# An antibody Fv against an HMA domain from Linum

The target is an HMA domain-containing protein from Linum, or possibly one domain of it: MTLQKRIVFKLHFNCEKSQSKALQIAAGTEGVNFVGLEGECKEYLVVVGDRVNPEKLTINLRKKLKMVELLSVDTEDSD

The starting design is an antibody Fv: VH: QVQLQQSDAELVKPGASVKISCKASGYTSPTLRIHWAKQKPEQGLEWIGYISINSGSTKYNEKFKGKATLTADKSSSTAYMQLNSLTSEDSAVYFCKRDYPIHWGQGTTLTVSS VL: DIQMTQSPASLSVSVGETVTITCRASENILRLLAWYQQKQGKSPQLLVYAASKLADGVPSRFSGSGSGTQYSLKINSLQSEDFGSYYCQHLYSGYTTFGGGTRLEIK

Computed backbone of the complex, before any changes:
Amino acid sequence: MTLQKRIVFKLHFNCEKSQSKALQIAAGTEGVNFVGLEGECKEYLVVVGDRVNPEKLTINLRKKLKMVELLSVDTEDSD
Amino acid sequence: QVQLQQSDAELVKPGASVKISCKASGYTSPTLRIHWAKQKPEQGLEWIGYISINSGSTKYNEKFKGKATLTADKSSSTAYMQLNSLTSEDSAVYFCKRDYPIHWGQGTTLTVSS
Amino acid sequence: DIQMTQSPASLSVSVGETVTITCRASENILRLLAWYQQKQGKSPQLLVYAASKLADGVPSRFSGSGSGTQYSLKINSLQSEDFGSYYCQHLYSGYTTFGGGTRLEIK
């Protein structure tokens, strides 16, 4: 049985280009099943996936985006 | 402005059940999770579990399985916690909290007395 | 499960002093740590998130630091309104747990 992780980031430099790039990087990450933008200004990137490495994803986001903050990582038990 | 509004204090008899509510307002999101915590007088915070408002998915601290049942009403962005088979050990303040942005409800005091 | 060890459990200090409260996690929590202040009879309020980011409206005399398994909350030039209880909480995986708390009292 594989546990999914729910990972939330805050995008401090939050424009349409940054939002689009964040979605591209997250959706292209191995194991990702869901990506979405949330918040009044779409400043929160939510990623749900199987065996997604939060540290590696943070690094990859920061390579292309400025001031990305990792806010939470939860393990989902959706048995 | 995000807000979490909890239901009013409850005074109940042992053996009864109670249902505490937590309404999220201001901003809400498709993946909103509401966490619940218990705090007995002069004691620390104890995590009970969470519910995802839109999906209904739950996770419980093993200690509270069978004691607490978490449900939600998606249309009103309201989470509920039902506590069953109440005893004096269940007398506490119960808080709800959202995971981002982090915000706490005002707390609901439960008093179980014979 | 990740265990959070918070110290000290209580501290008696005077206004104007500097206080440091620590939380140790049993494993790396990736700086996913929040600090809360709780006044008697009130709900907890967010002070710091992501280990070092101040919540809106929190005075600059508060600061958070740390990484890996070791985290600290520092209060410079303590004010009378800073007395109360403080808790850390990790926001990494599984059961999200709180530190045992620190009661900060007037000497």

The site lay mostly on the target's β-strands. The heavy chain (HC) covered target Arg6, Val8, Glu38 and Tyr44 and reached Asp74. The light chain (LC) followed the strand from target Glu69 to Val73, hydrogen-bonding to the Val73 backbone. Numbering is sequential along each chain, not by an antibody convention. All structures and effects described here are model predictions, untested by experiment.

## The Arg6–Glu38 patch and the Val73 strand

Step 1 combined HC T31S + LC L91F. HC Thr31 had hydrogen-bonded to target Arg6 and Glu38, and LC Leu91 had made a backbone hydrogen bond with target Val73. The model suggested that the pair left affinity far higher than before, and it became the running best. Those bonds survived and Phe91 added packing against target Ser72, although the salt bridge from HC Asp99 to target Arg6 was lost. The ring may have filled the interface better, but neither edit was tried alone.

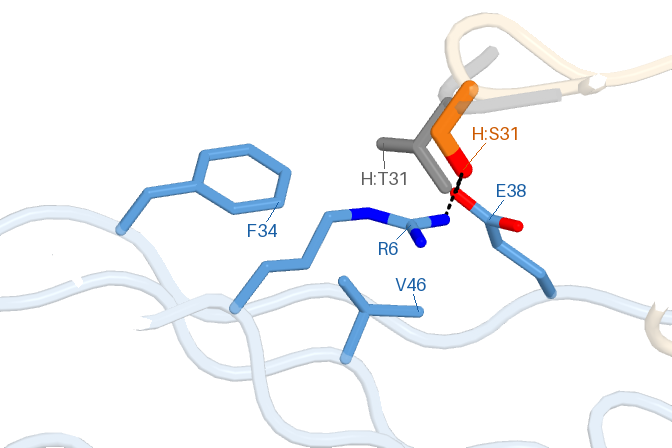
HC T31S near target Arg6, Phe34, Glu38 and Val46, with the old side chain gray, the new one orange and target residues blue. The close-ups each come from a single predicted structure, whose polar contacts are dashed; some don't hold up in repeat predictions, and the text doesn't count them.

Step 2, LC L32D, replaced a leucine lying against target Leu70, Leu71, Ser72 and Val73. Introduced into the running best, it produced a large predicted loss in binding and was dropped. The model could not place this variant reliably. A carboxylate would probably shed water on this largely nonpolar stretch with little in return.

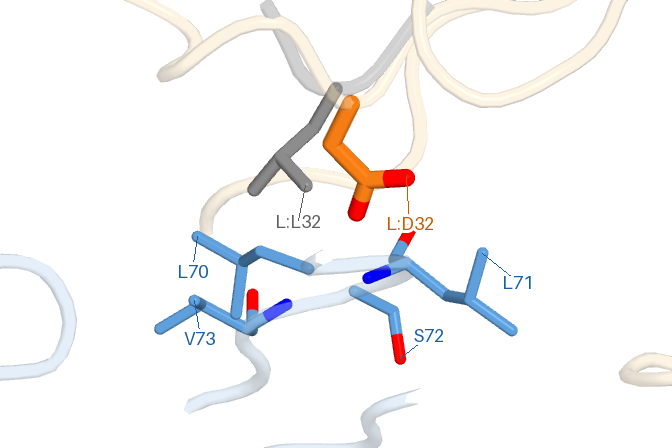
LC L32D, laid onto the earlier design's pose, beside target Leu70, Leu71, Ser72 and Val73.

Step 3 was HC Y100M, at a tyrosine that hydrogen-bonded to target Arg6 and Glu38 and rested on Arg6, Val8 and Tyr44. The variant was predicted to bind more strongly than the running best and replaced it. Methionine gave up the hydrogen bonds but reached target Val46 alongside Val8 and Tyr44, and HC Asp99 regained its salt bridge. A flexible, nonpolar side chain may suit this hydrophobic patch.

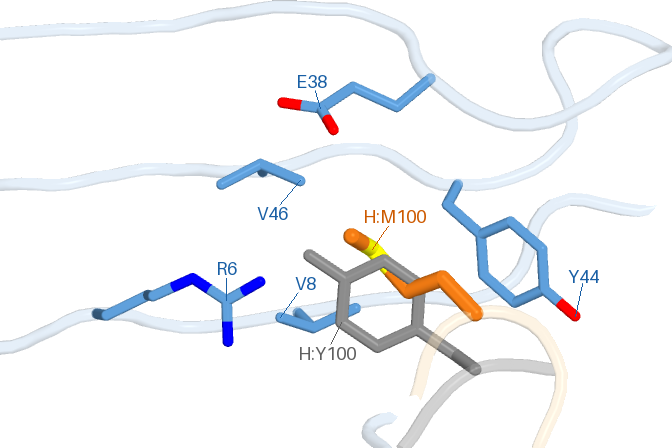
HC Y100M among target Arg6, Val8, Glu38, Tyr44 and Val46.

Step 4 paired HC Y27A + LC R31Y. HC Tyr27 lay over target Gly39 and Glu40, while LC Arg31 had no consistent partner. With these edits made, the model expected the running best to remain the better binder, so both were discarded. Ala27 touched only Glu40, and Tyr31 picked up target Leu70. Uncovering the loop may have cost more than the new contact returned, though the effects cannot be separated.

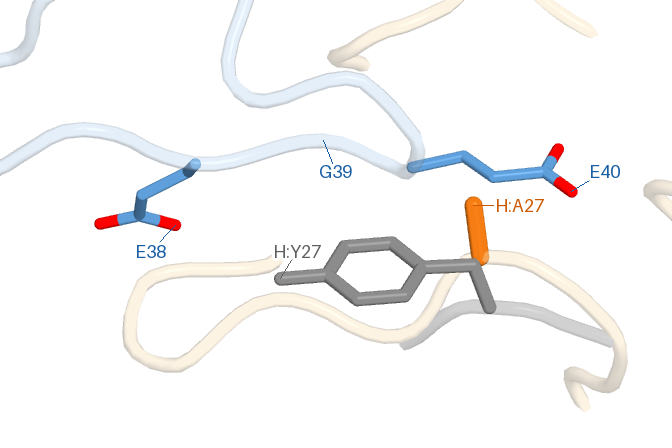
HC Y27A beside target Glu38, Gly39 and Glu40.

Step 5, LC L32A, returned to the leucine against target Leu70 through Val73. Placed in the running best, it shifted predicted binding favorably and was carried forward. Alanine only grazed the strand, but LC Leu30 gained target Pro54 and Leu70, and LC Tyr49 gained a hydrogen bond to target Lys10. Removing bulk perhaps let the neighbors settle closer.

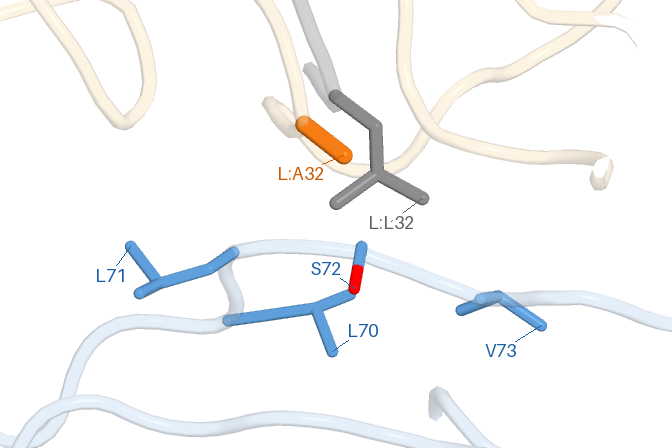
LC L32A facing target Leu70, Leu71, Ser72 and Val73.

## Lys10, the hydrophobic patch and the rim

Step 6, LC Y49R, changed a framework tyrosine that hydrogen-bonded to target Lys10 and contacted Lys10, His12 and Leu71. The model suggested that affinity ended lower than before, and the tyrosine stayed. Arginine formed a salt bridge with target Glu69, but LC Lys53 lost its own bridge to that residue. The edit apparently just swapped one ion pair for another while putting positive charge beside Lys10.

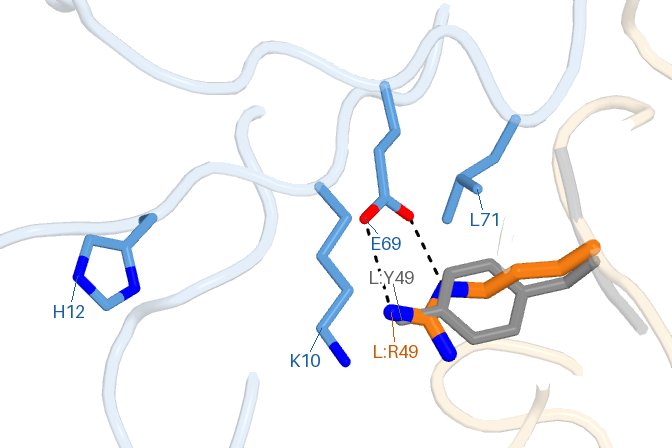
LC Y49R near target Lys10, His12, Glu69 and Leu71.

Step 7, HC M100Y, reversed the edit that had set methionine against target Val8, Tyr44 and Val46. In the running best, it produced no net change in computed binding, so methionine stayed. Tyrosine recovered its hydrogen bonds to target Arg6 and Glu38, while HC Ser31 lost its backbone bonds to them. Methionine's earlier advantage therefore looks uncertain, or dependent on the rest of the design, which now included LC Ala32.

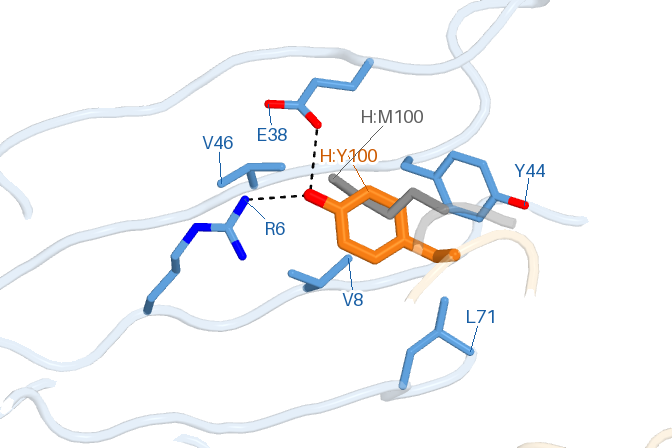
HC M100Y among target Arg6, Val8, Glu38, Tyr44, Val46 and Leu71.

Step 8, LC S93D, altered a serine that bonded backbone to backbone with target Val73. In the model, the variant seemed to bind about as strongly as the running best, and it was not kept. Aspartate made the same bond, so the side chain probably contributed little.

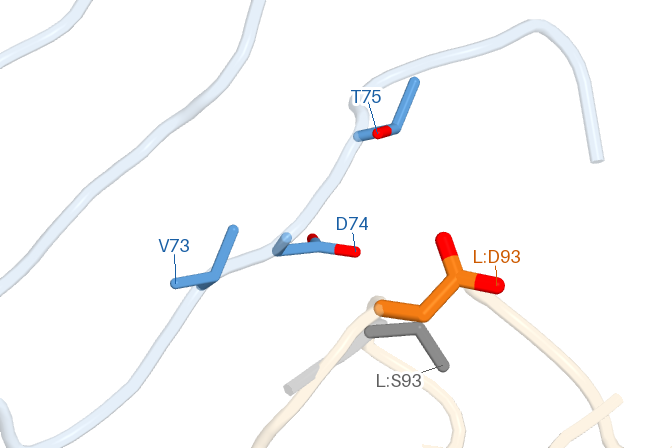
LC S93D beside target Val73, Asp74 and Thr75.

Step 9, LC F91W, enlarged the ring that touched target Ser72, on a residue whose backbone bonded to Val73. With this edit the running best was predicted to be matched, and phenylalanine stayed. Tryptophan kept both interactions, suggesting room for a larger ring but no reward for it.

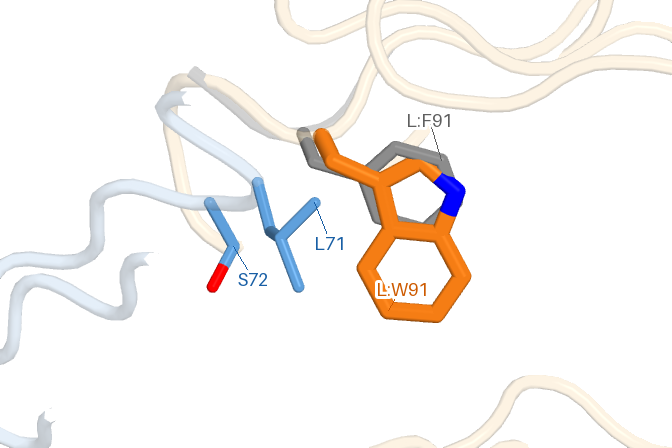
LC F91W next to target Leu71 and Ser72.

Step 10, HC S57A, involved a serine with no persistent target contact. Placed in the running best, it left predicted binding where it was and was not adopted. Alanine found no partner either, as expected of a peripheral position.

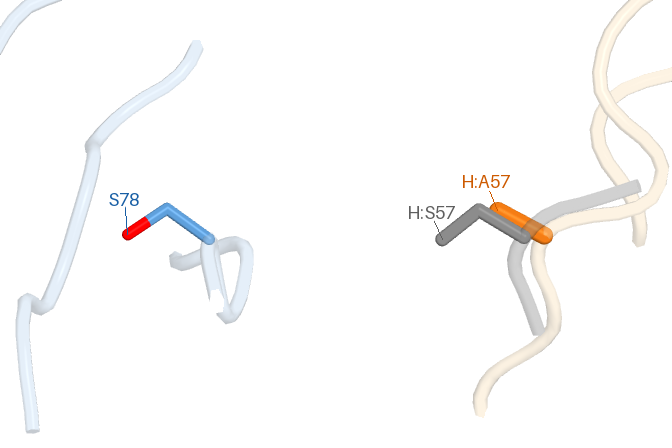
HC S57A with target Ser78.

## The third CDR loops and the LC framework

Step 11, HC P101F, replaced a proline that only brushed target Tyr44. The model suggested that this left affinity far lower than before, and it was rejected. Phenylalanine did pack against Tyr44, while HC Pro30 lost target Glu38. These contacts hardly explain so large a drop; proline may have been holding CDR-H3 in shape.

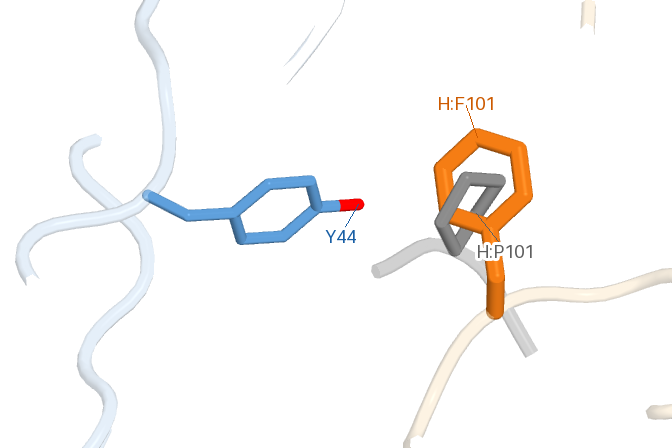
HC P101F beside target Tyr44.

Step 12 combined LC F91T + LC G94Y. LC Phe91 engaged target Ser72 and Val73, and the LC Gly94 backbone hydrogen-bonded to target Asp74. Introduced together, the edits produced a loss in predicted binding and were dropped. Thr91 added a hydrogen bond to the target Leu71 backbone, and Tyr94 lay against target Asp74 and Thr75. However, Asp74 lost its bonds to LC position 94, HC Tyr50 and HC Lys59. The new tyrosine may have crowded that network, though either edit could be responsible.

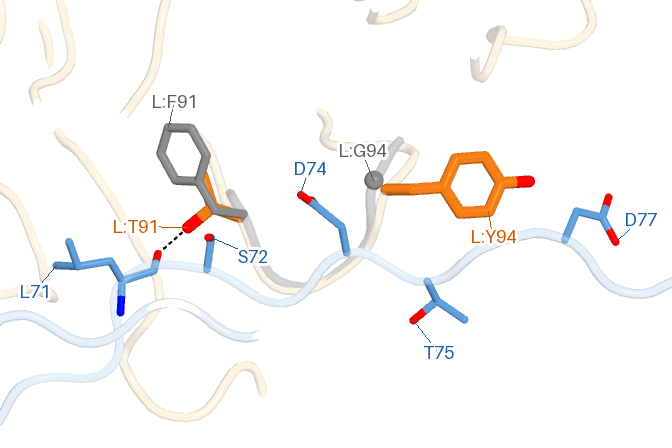
LC F91T + LC G94Y near target Leu71, Ser72, Asp74, Thr75 and Asp77.

Step 13 joined LC Y49R + LC F91W, replacing the tyrosine against target Lys10, His12 and Leu71 and the phenylalanine against target Ser72. The variant was predicted to bind less strongly than the running best and was set aside. Arg49 again sat near Lys10 and took over target Glu69 from LC Lys53, while Trp91 kept the old contacts. Given each edit's effect alone, arginine was the likely cause.

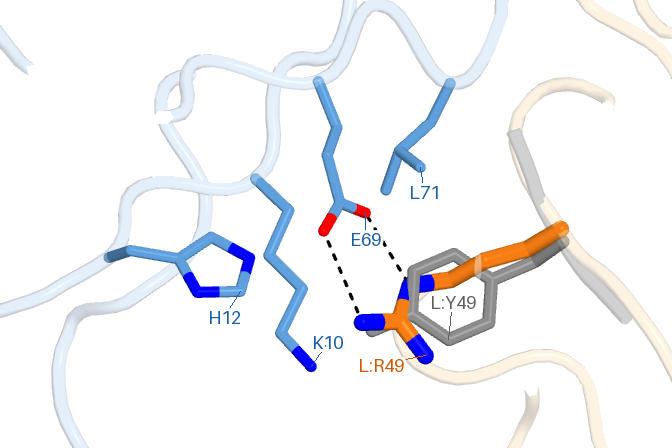
LC Y49R near target Lys10, His12, Glu69 and Leu71.

Step 14, HC M100T, shortened the side chain spanning target Val8, Tyr44 and Val46. With this edit the model expected the running best to be equaled, and methionine was retained. Threonine touched only Tyr44, and the HC Asp99 salt bridge to target Arg6 disappeared. The contacts do not explain the tie, but the position appeared tolerant.

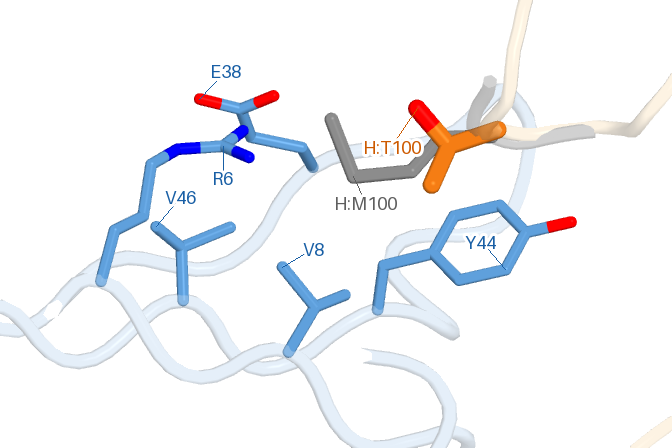
HC M100T among target Arg6, Val8, Glu38, Tyr44 and Val46.

## The light chain along Glu69 to Val73

Step 15, LC A50F, enlarged an alanine resting on target Glu69. Placed in the running best, it shifted predicted binding very unfavorably and was rejected. The ring reached target Arg62, Glu69 and Leu70, but HC Tyr50 and Lys59 lost their bonds to target Asp74. Losses so far from the edit suggest that the bulk pushed the Fv out of position.

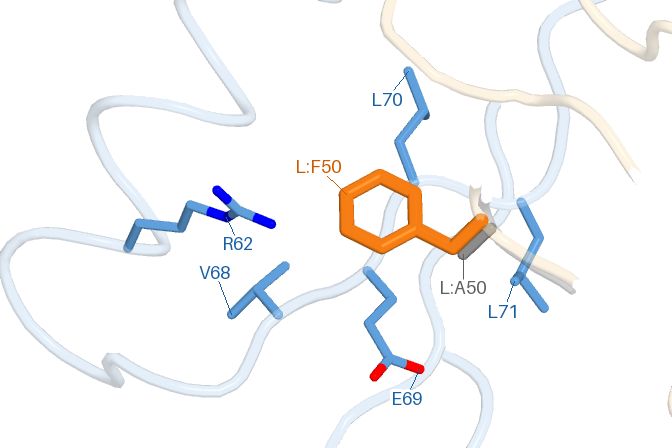
LC A50F near target Arg62, Val68, Glu69, Leu70 and Leu71.

Step 16 paired LC L30V + LC Y92S. LC Leu30 touched target Pro54, Glu55 and Leu70, and LC Tyr92 covered target Val73. The model suggested that affinity fell far below its previous level, and neither edit was kept. Val30 no longer reached Pro54, and Ser92 scarcely met Val73. Lost nonpolar packing was the likely cost, with each edit's share unknown.

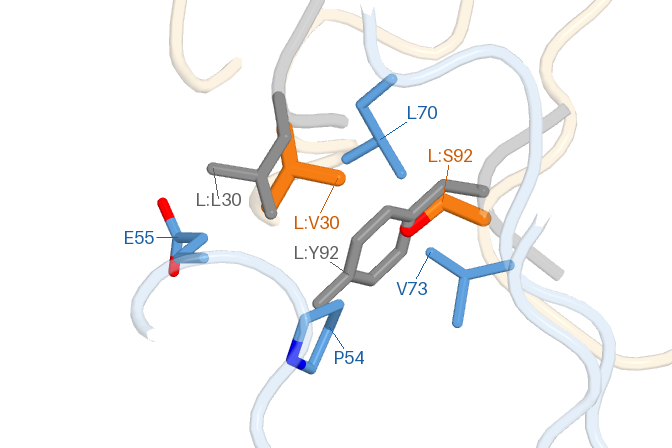
LC L30V + LC Y92S near target Pro54, Glu55, Leu70 and Val73.

Step 17, LC A32D, changed the alanine that lightly touched target Leu70, Leu71 and Ser72. In the running best, it produced a large loss in computed binding and was discarded. Again no reliable arrangement of the complex emerged. Since both leucine and alanine were accommodated, charge looked a likelier problem than size.

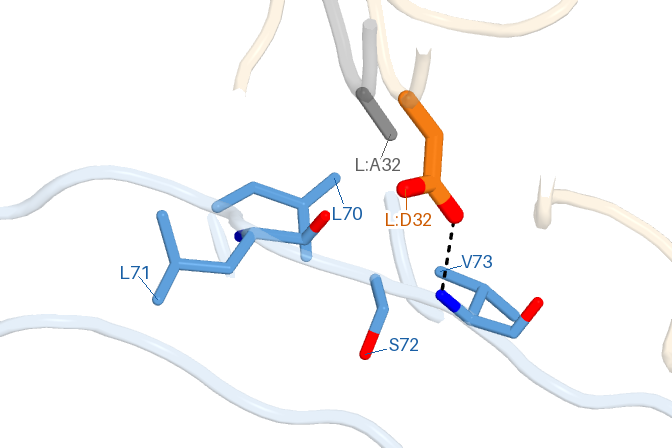
LC A32D beside target Leu70, Leu71, Ser72 and Val73.

Step 18, LC F91Y, added a hydroxyl to the ring against target Ser72. The variant was predicted to bind far less strongly than the running best and was dropped. Its local contacts were unchanged, but HC Tyr50 and Lys59 lost their bonds to target Asp74. Because tryptophan was tolerated, overall bulk is a poor explanation; the hydroxyl may have pointed somewhere with no room or no partner.

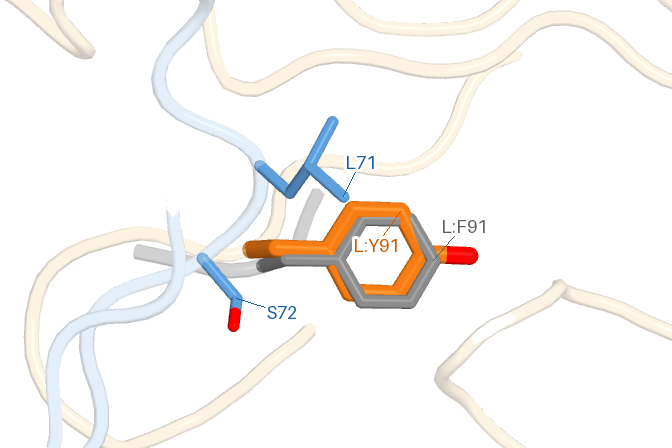
LC F91Y next to target Leu71 and Ser72.

## What the target wants from a binder

The best design came from step 5, carried HC T31S + HC Y100M + LC L32A + LC L91F, and had a confidently modelled interface with far better predicted binding than the start: VH: QVQLQQSDAELVKPGASVKISCKASGYTSPSLRIHWAKQKPEQGLEWIGYISINSGSTKYNEKFKGKATLTADKSSSTAYMQLNSLTSEDSAVYFCKRDMPIHWGQGTTLTVSS VL: DIQMTQSPASLSVSVGETVTITCRASENILRALAWYQQKQGKSPQLLVYAASKLADGVPSRFSGSGSGTQYSLKINSLQSEDFGSYYCQHFYSGYTTFGGGTRLEIK

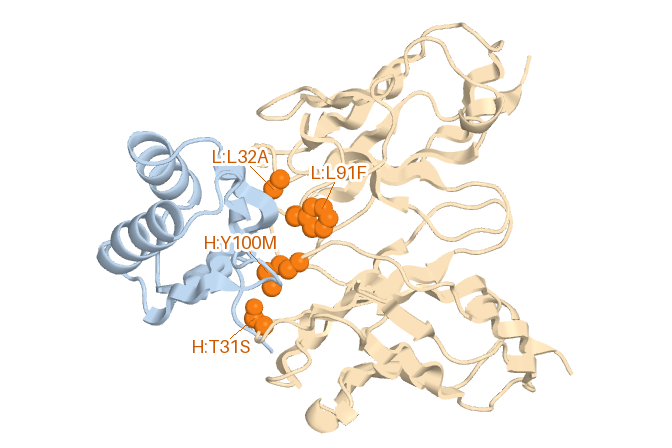
The whole final complex, with the target pale blue, the binder pale orange and side chains that differ from the start as orange spheres.

Along the target's Glu69–Val73 strand, the predictions favor small, uncharged residues at LC 32 and 50, phenylalanine or tryptophan at LC 91, and retention of LC Leu30 and Tyr92, which were tested only together. LC 91 and 93 hold target Val73 through their backbones. LC Tyr49 suits target Lys10, leaving target Glu69 to LC Lys53.

On the heavy-chain side, the favored design meets target Arg6 and Glu38 with the small polar HC Ser31, pairs HC Asp99 with Arg6, and keeps HC Tyr27 and Pro101. HC 100 accepts methionine, tyrosine or threonine. The bonds from HC Tyr50 and Lys59 to target Asp74 look worth protecting, since several variants with weaker predicted binding lost them.

The predictions argue against aspartate at LC 32, arginine at LC 49, tyrosine at LC 91, and phenylalanine at LC 50 or HC 101. Added contacts at an edited position often came with losses elsewhere, so each edit is best judged across the whole interface.